Client: I'd like to understand what makes a nanobody better against one target, an acyl carrier protein from Nostocaceae, possibly just one domain of it. Its sequence is: MLAPVHEILAKLGAMNLSDRQAALISYLQEQIAQTLGINTWQLDIQQPLNYMGIDSLIAVKLRNRLRTDLKVDIAAVKFMEDSSITGLATQISEQLTAMTSVSQIPNWDEQELAQTNLSQQEWLEGEL
The starting nanobody, 116 residues long, is: QVQLVESGGGLVRTGGSLRLSCAASGSNFYIVIAKWYRQAPGLQREWIATIYSDGRIDYASSVEGRFTGSRENEETVYLYLNNLEPEDTAVYYCEVLILKTLEDYWGQGTQVTVSS

Co-folded model of the target and the binder:
Amino acid sequence: MLAPVHEILAKLGAMNLSDRQAALISYLQEQIAQTLGINTWQLDIQQPLNYMGIDSLIAVKLRNRLRTDLKVDIAAVKFMEDSSITGLATQISEQLTAMTSVSQIPNWDEQELAQTNLSQQEWLEGEL
Amino acid sequence: QVQLVESGGGLVRTGGSLRLSCAASGSNFYIVIAKWYRQAPGLQREWIATIYSDGRIDYASSVEGRFTGSRENEETVYLYLNNLEPEDTAVYYCEVLILKTLEDYWGQGTQVTVSS
């Protein structure tokens, strides 16, 4: 991974929803293809995930990659259901939106908060 | 390091066709979104098409029906230029969003010249 997780999350949060959806779809295509040992172009992003040959071990690997790369928690069973890559990308996007609205302030959307000291802690790579 | 190369330009007669390509060199570089632009001398850069990873392609009205985008793989996209007119003469650029960095990269451009 060339970019730190903190920086990736900030970029995803700043994207418009259409671009974020496209990025998440591409990420899922890459991760699923790598795990299944196939080319990304062999994946139909609209086809249900349960047709892709994802077993429980693969599903756990994919969930763990999402936790590591994006700090999102998707139940492993979601990778074995009849939702699609596009549907899963939407669920991840909703989680990312919820994360930025709760307590995590990695990009200071209200830039004036940094003035109050308490913004002095810096989000470390890998800690988000 | 991502290096973005446009190619496929050249001199062509009115009514002719060209295929432009835009390739991101290097392993593990996945194009999320590719956008094609063109710029004639003295004019502002004009958006032509956007190719998304979800299979959708948007076109500017000025080229819809004549130009067709496609994606060969995660590192390469094409723009097919058909029924070219002298007004299509420009330097054509691609701009890509790369998955691993989530940054936009521009190529240096490829010249398309349409003769009467």
How does that design sit on the target?

Consultant: Everything we discuss here, structures and outcomes alike, is computed; none of it has been measured. Residues are numbered sequentially along each chain, not by an antibody scheme. In the model, all three binder loops touch the target, mostly along its helices. In CDR1, Y30 packs on target S26 and T40 and hydrogen-bonds to Q29, while V32 and I33 cover A22 and its neighbours. In CDR2, Y52 packs on A22, S53 hydrogen-bonds to S26, and R56 hydrogen-bonds to S18. In CDR3, L97 meets M15, L99 lies on S26, Y27 and E30, and L102 sits among I8, K11, L12 and M15. E103 forms a salt bridge with K11, though target E7, a like charge, is close by. Framework residues N73 and E74 pack on W41.

Client: Take T101D first. T101 is in CDR3, and its backbone hydrogen-bonds to target K11. What is the mutation predicted to do to affinity?

Consultant: Raises it, so D101 goes into the best design so far. The backbone hydrogen bond to K11 remains, while binder E103 no longer packs on that lysine. A plausible reason is charge: an acid suits a spot beside a lysine.

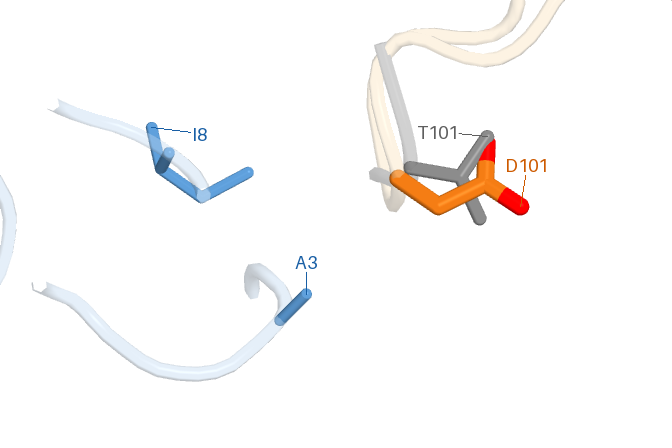
Close-up of T101D near target residues A3 and I8, with the old side chain gray, the new one orange and the target's residues blue. The close-ups each come from a single predicted structure, whose polar contacts are dashed; the text goes by what most predictions agree on, which may be fewer bonds.

Client: The next candidate pairs two CDR3 mutations, L99V and L102R. L99 packs on target L2, S26, Y27 and E30; L102 packs on I8, K11, L12 and M15. Statement: the pair would impair recognition of the target. True?

Consultant: True, recognition is predicted to be impaired, and severely. The best design so far is unchanged. The model finds no dependable placement for either new side chain. R102 would bring a positive charge to a greasy site next to K11, which probably hurts, but the pair can't tell us how much V99 contributes.

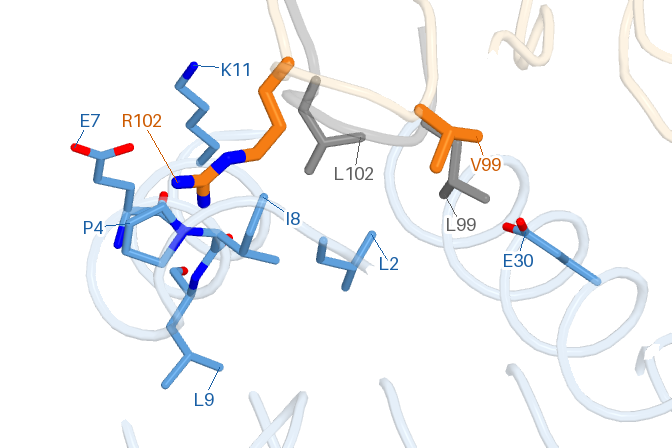
L99V and L102R laid onto the earlier design's pose, with target residues L2, P4, E7, I8, L9, K11 and E30.

Client: V32I is a small change in CDR1, where V32 packs on target A22 and A23. I'm curious whether it leaves the target bound more firmly, by prediction, than the best design so far does.

Consultant: No, far less firmly, so V32 stays. The variant has no reliable modelled pose, which leaves no new contacts to compare. Isoleucine is just as greasy as valine but larger, so limited room beside the two alanines is a reasonable guess.

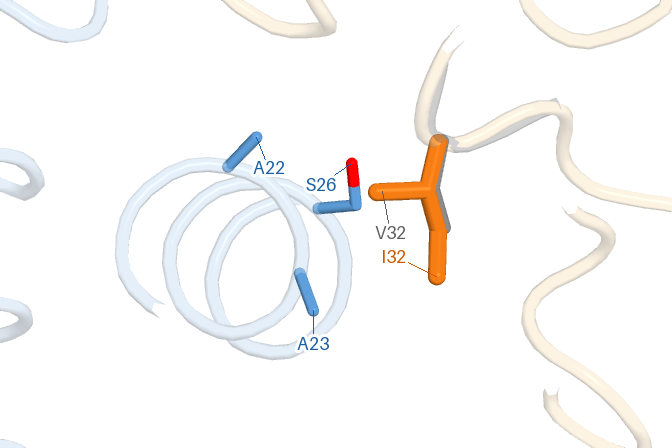
V32I laid onto the earlier design's pose, with target residues A22, A23 and S26.

Client: What about S53D, in CDR2? S53 hydrogen-bonds to the backbone of target A22 and to S26. What would you expect it to do to affinity?

Consultant: Reduces it, by a large predicted margin; S53 is kept. Where D53 would settle is unclear in the model. The main thing aspartate adds is a negative charge, and that may be what this spot tolerates poorly.

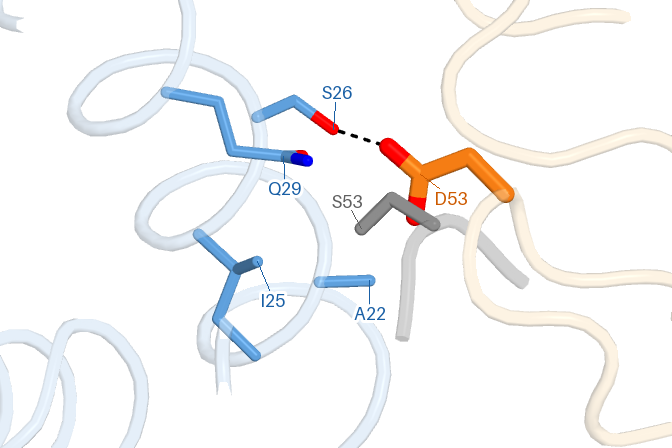
Close-up of S53D with target residues A22, I25, S26 and Q29.

Client: Next, L97F in CDR3. L97 packs on target M15. Statement: this mutation would impair recognition of the target. True?

Consultant: True, recognition is predicted to be much impaired, and L97 remains. No trustworthy contacts emerge for F97. Phenylalanine is still greasy, so its bulk and flat ring are likelier culprits than its polarity.

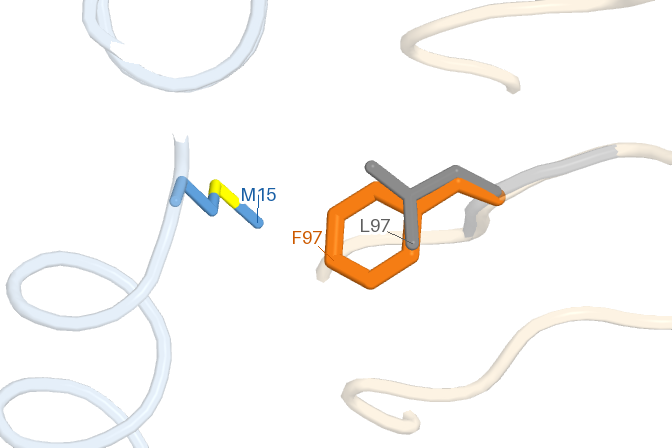
L97F laid onto the earlier design's pose, with target residue M15.

Client: R56G removes a whole side chain from CDR2. R56 hydrogen-bonds to target S18. Does the computed result have the target held more firmly than by the best design so far?

Consultant: No, much less firmly, so the arginine stays. The model can't place the variant with any certainty. Glycine has no side chain with which to replace that hydrogen bond, though losing one bond seems a thin explanation for so large a drop.

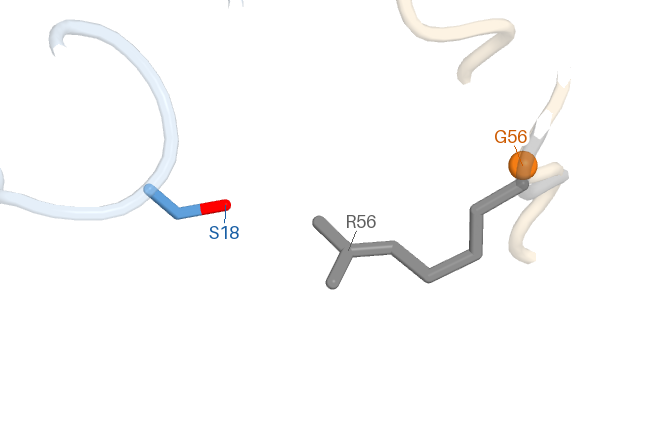
R56G laid onto the earlier design's pose, with target residue S18.

Client: Then R56L, which restores some bulk at the same position. The arginine's contact is still that hydrogen bond to target S18. What is the predicted effect on affinity?

Consultant: Reduces it, again by a wide margin, and R56 is retained. L56 has no well-defined position against the target either. Leucine has size but no charge and no hydrogen-bonding group, so bulk alone doesn't appear to replace arginine.

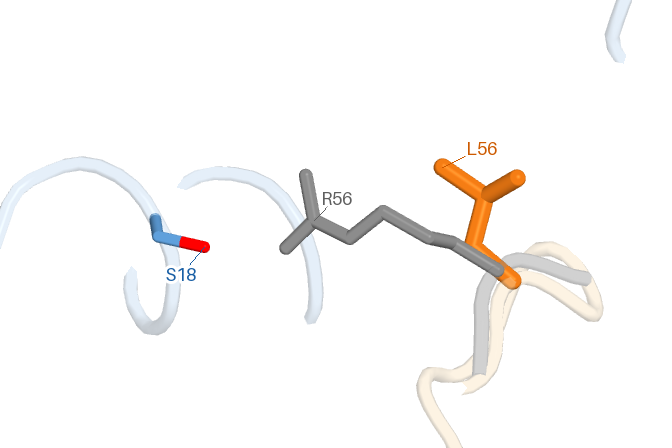
R56L laid onto the earlier design's pose, with target residue S18.

Client: Back in CDR1, V32N swaps the valine on target A22 and A23 for a polar residue of similar size. Statement: it would impair recognition of the target. True?

Consultant: True, the prediction is a severe loss of recognition, and V32 stays once more. The modelled pose is too uncertain to show what N32 touches. Asparagine's polarity is a likely problem against two alanines. Taken with V32I, this suggests that the site wants a side chain both greasy and no larger than valine.

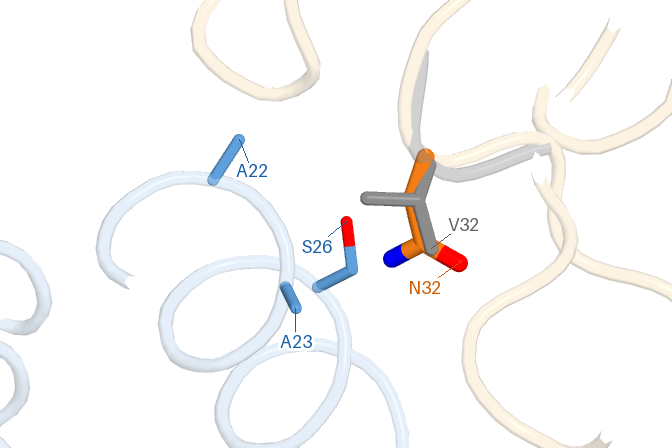
V32N laid onto the earlier design's pose, with target residues A22, A23 and S26.

Client: Y30R is also in CDR1. Y30 packs on target S26 and T40 and hydrogen-bonds to Q29. I'd appreciate your view: is the target predicted to be bound more firmly than by the best design so far?

Consultant: Yes, more firmly, and R30 is carried forward alongside D101. R30 packs on S26, Q29 and T40, and hydrogen-bonds to Q29 and T40. Elsewhere, binder K100 now packs on target L2, while E74 lets go of W41. Arginine's long, polar side chain probably suits this largely polar edge.

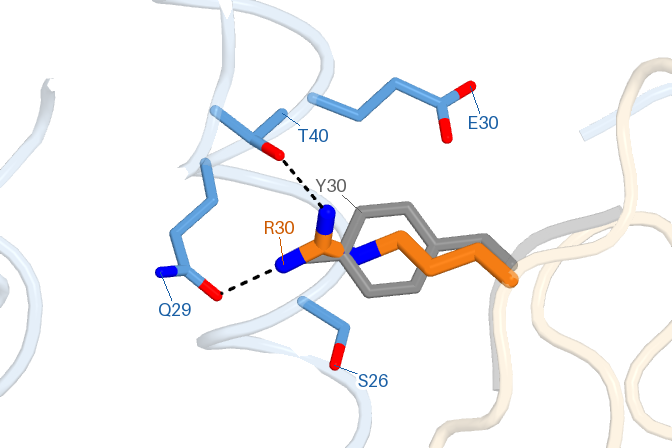
Close-up of Y30R with target residues S26, Q29, E30 and T40.

Client: With R30 in place, consider L99Y in CDR3. L99 packs on target S26, Y27 and E30. What does the mutation do to predicted affinity?

Consultant: Reduces it, by a lot, so L99 stays for now. Yet Y99 keeps all three packing contacts and adds a hydrogen bond to Q31, and binder K35 gains a salt bridge with target D19. On the other side, R30 loses its contacts with T40, and K100 loses a backbone hydrogen bond with L2. Those losses don't clearly account for such a large fall.

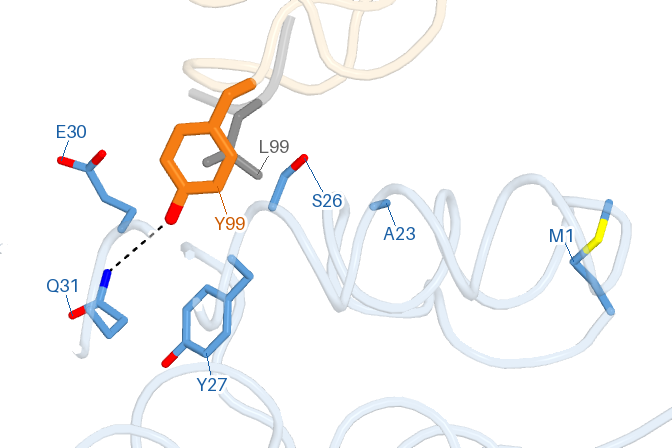
Close-up of L99Y with target residues M1, A23, S26, Y27, E30 and Q31.

Client: Now a CDR2 pair, Y52F with S53N. Y52 only grazes target D19 and A22, while S53 hydrogen-bonds to S26 and to the backbone of A22. Statement: the pair would impair recognition of the target. True?

Consultant: Not true; recognition is predicted to improve, and both mutations join the best design so far. F52 packs on S18. N53 keeps both hydrogen bonds and also packs on A22 and I25. R30's hydrogen bond to T40 and K100's packing on L2 are lost. Asparagine's extra size without a charge may help, but the two mutations were never separated, so neither earns the credit alone.

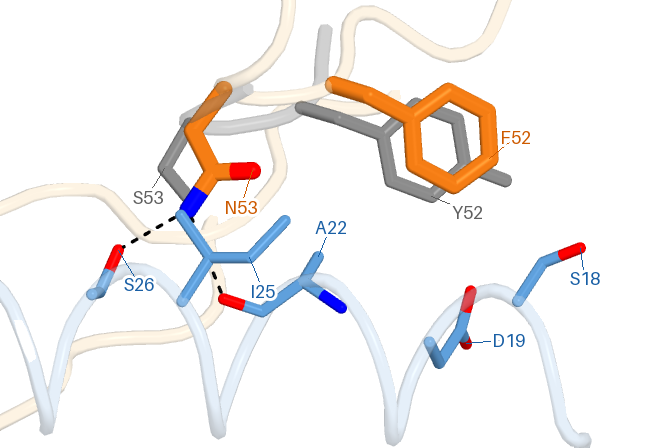
Close-up of Y52F and S53N with target residues S18, D19, A22, I25 and S26.

Client: Another pair: I33M in CDR1 and L102M in CDR3. I33 packs on target D19 and A22; L102 packs on I8, K11, L12 and M15. Does the model have this candidate binding more firmly than the best design so far?

Consultant: No, far less firmly, and both original residues stay. M33 keeps D19 but loses A22. M102 leaves all four of its old partners and packs on A23 instead. Losing that greasy site probably matters, but the pair doesn't show which methionine does the harm.

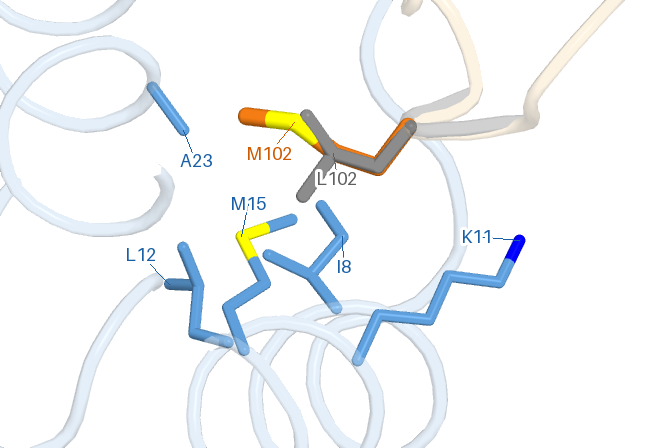
Close-up of L102M with target residues I8, K11, L12, M15 and A23.

Client: Let me return to R56L, now that F52 and N53 are present. Here R56 only brushes target S18. What is the expected change in affinity?

Consultant: Reduces it, plainly this time rather than drastically, so R56 holds its place. L56 makes no lasting contact with the target. Losing arginine's charge and polarity again fits the result, although such a light contact explains little by itself.

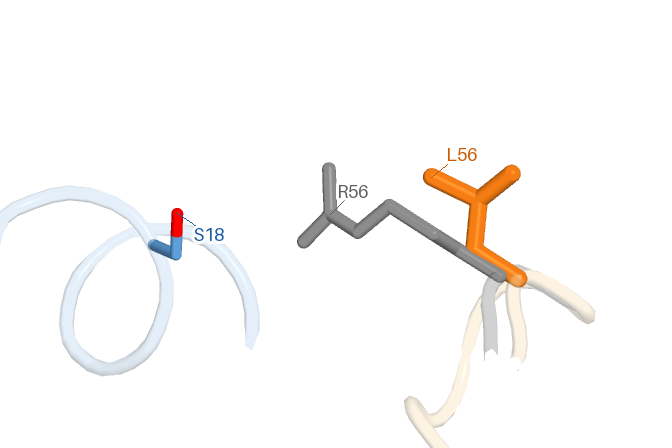
Close-up of R56L with target residue S18.

Client: L102I tests the CDR3 leucine on its own. It packs on target I8, K11, L12 and M15. Statement: the mutation would impair recognition of the target. True?

Consultant: True, recognition is predicted to be greatly impaired, so L102 stays. I102 still packs on K11, L12 and M15 but loses I8, and R30 loses its hydrogen bond to Q29. Isoleucine is equally greasy and about the same size, so the shape of the side chain may matter, but these contacts only partly explain the fall.

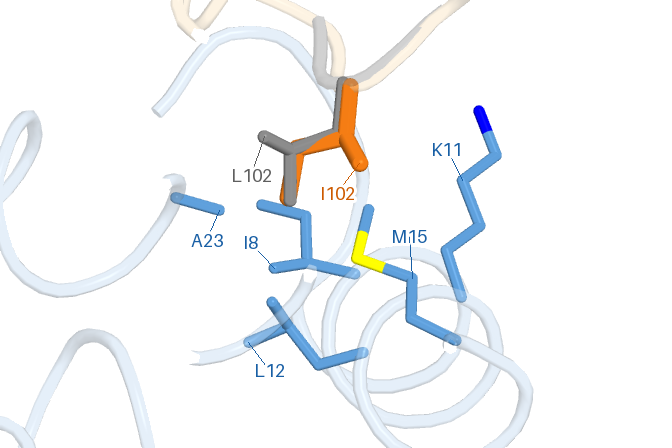
Close-up of L102I with target residues I8, K11, L12, M15 and A23.

Client: And L99Y once more, now on the design with F52 and N53? L99 still packs on target S26, Y27 and E30. I'm curious whether the target is predicted to be bound more firmly than by the best design so far.

Consultant: Yes, more firmly, and Y99 is carried forward. It keeps those three contacts and adds V5, while L97 loses M15 and L102 loses L12. Tyrosine's broad ring probably gives more packing surface. The same mutation fell far short before the CDR2 pair was present, so its value depends on its surroundings, in a way the contacts don't explain.

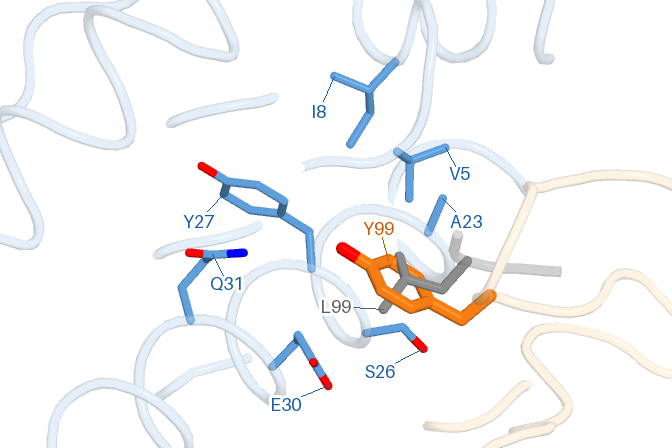
Close-up of L99Y with target residues V5, I8, A23, S26, Y27, E30 and Q31.

Client: D54N removes a charge from CDR2. D54 comes only marginally near target I25, I45 and Q46. What does the mutation do to predicted affinity?

Consultant: Leaves it alone, more or less, so D54 stays by default. N54 has the same faint contacts. A charge that touches so little probably contributes little.

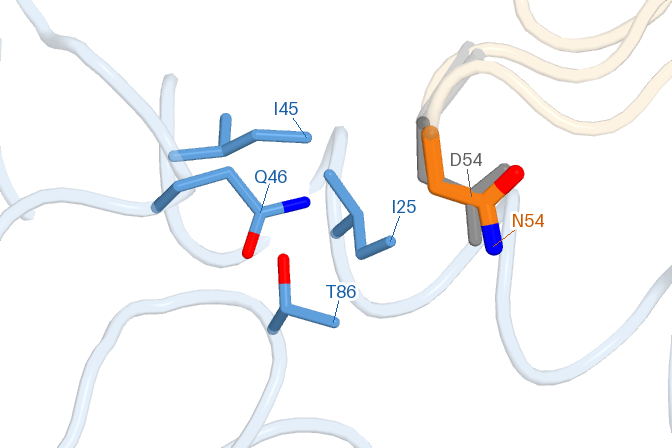
Close-up of D54N with target residues I25, I45, Q46 and T86.

Client: Y99R puts a charge where the new tyrosine packs on target V5, S26, Y27 and E30. Statement: it would impair recognition of the target. True?

Consultant: True, recognition is predicted to be impaired, and Y99 remains. R99 hydrogen-bonds to S26, Q29 and T40 and packs on T40. V32 gains packing on S26, and R56 a hydrogen bond to the backbone of S18. But R30 loses its salt bridge with E30, its hydrogen bond to the backbone of S26 and its packing on T40. Losing the tyrosine's aromatic packing is a likely part of the cost.

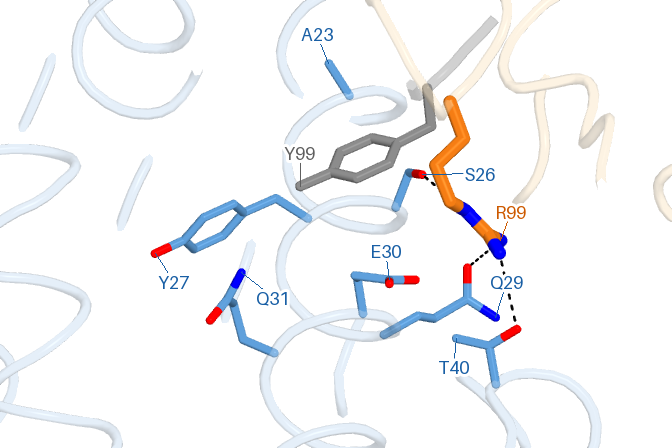
Close-up of Y99R with target residues A23, S26, Y27, Q29, E30, Q31 and T40.

Client: Which design comes out best overall, and what is its sequence?

Consultant: The one carrying Y30R, Y52F, S53N, L99Y and T101D, predicted to be far better than the start. Its sequence is: QVQLVESGGGLVRTGGSLRLSCAASGSNFRIVIAKWYRQAPGLQREWIATIFNDGRIDYASSVEGRFTGSRENEETVYLYLNNLEPEDTAVYYCEVLIYKDLEDYWGQGTQVTVSS

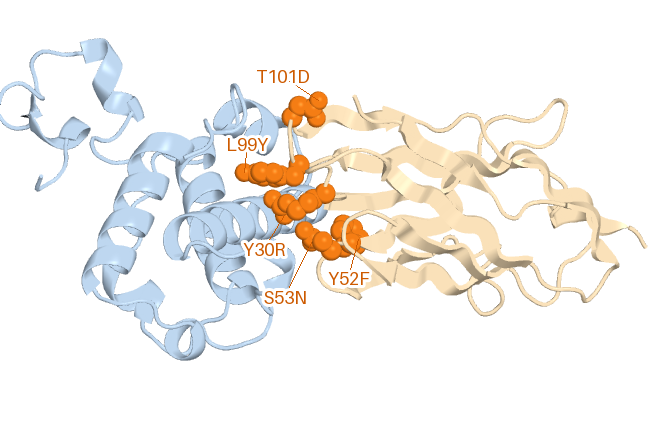
The whole final complex, with the target pale blue, the binder pale orange and the side chains that differ from the start shown as orange spheres.

Client: So what does this target want from a binder?

Consultant: The predictions favor a greasy core with charges placed around it. At 102, keep leucine against target V5, I8 and M15: isoleucine alone fails badly, and arginine and methionine fail in pairs. At 32, keep valine over A22 and A23, since both a larger and a polar replacement lose heavily. At 97, leucine is favored over phenylalanine. I33 also covers A22, but it was changed only alongside L102, so its own importance is uncertain.

Around that core, a long, positive side chain suits position 30, where R30 reaches E30 and T40. An acid at 101 suits the neighbourhood of K11, which E103 also engages. Position 99 favors tyrosine over arginine, and over leucine only once F52 and N53 are present. That pair is favored together, with the credit unresolved, while aspartate at 53 looks harmful. Arginine at 56 is worth keeping, since glycine and leucine both lose, even though its contacts don't fully show why. Position 54 seems indifferent to losing its charge.

What to avoid, then, is extra bulk or polarity against the alanines, a changed side chain at 102, and the assumption that a mutation which fails in one design will fail in the next.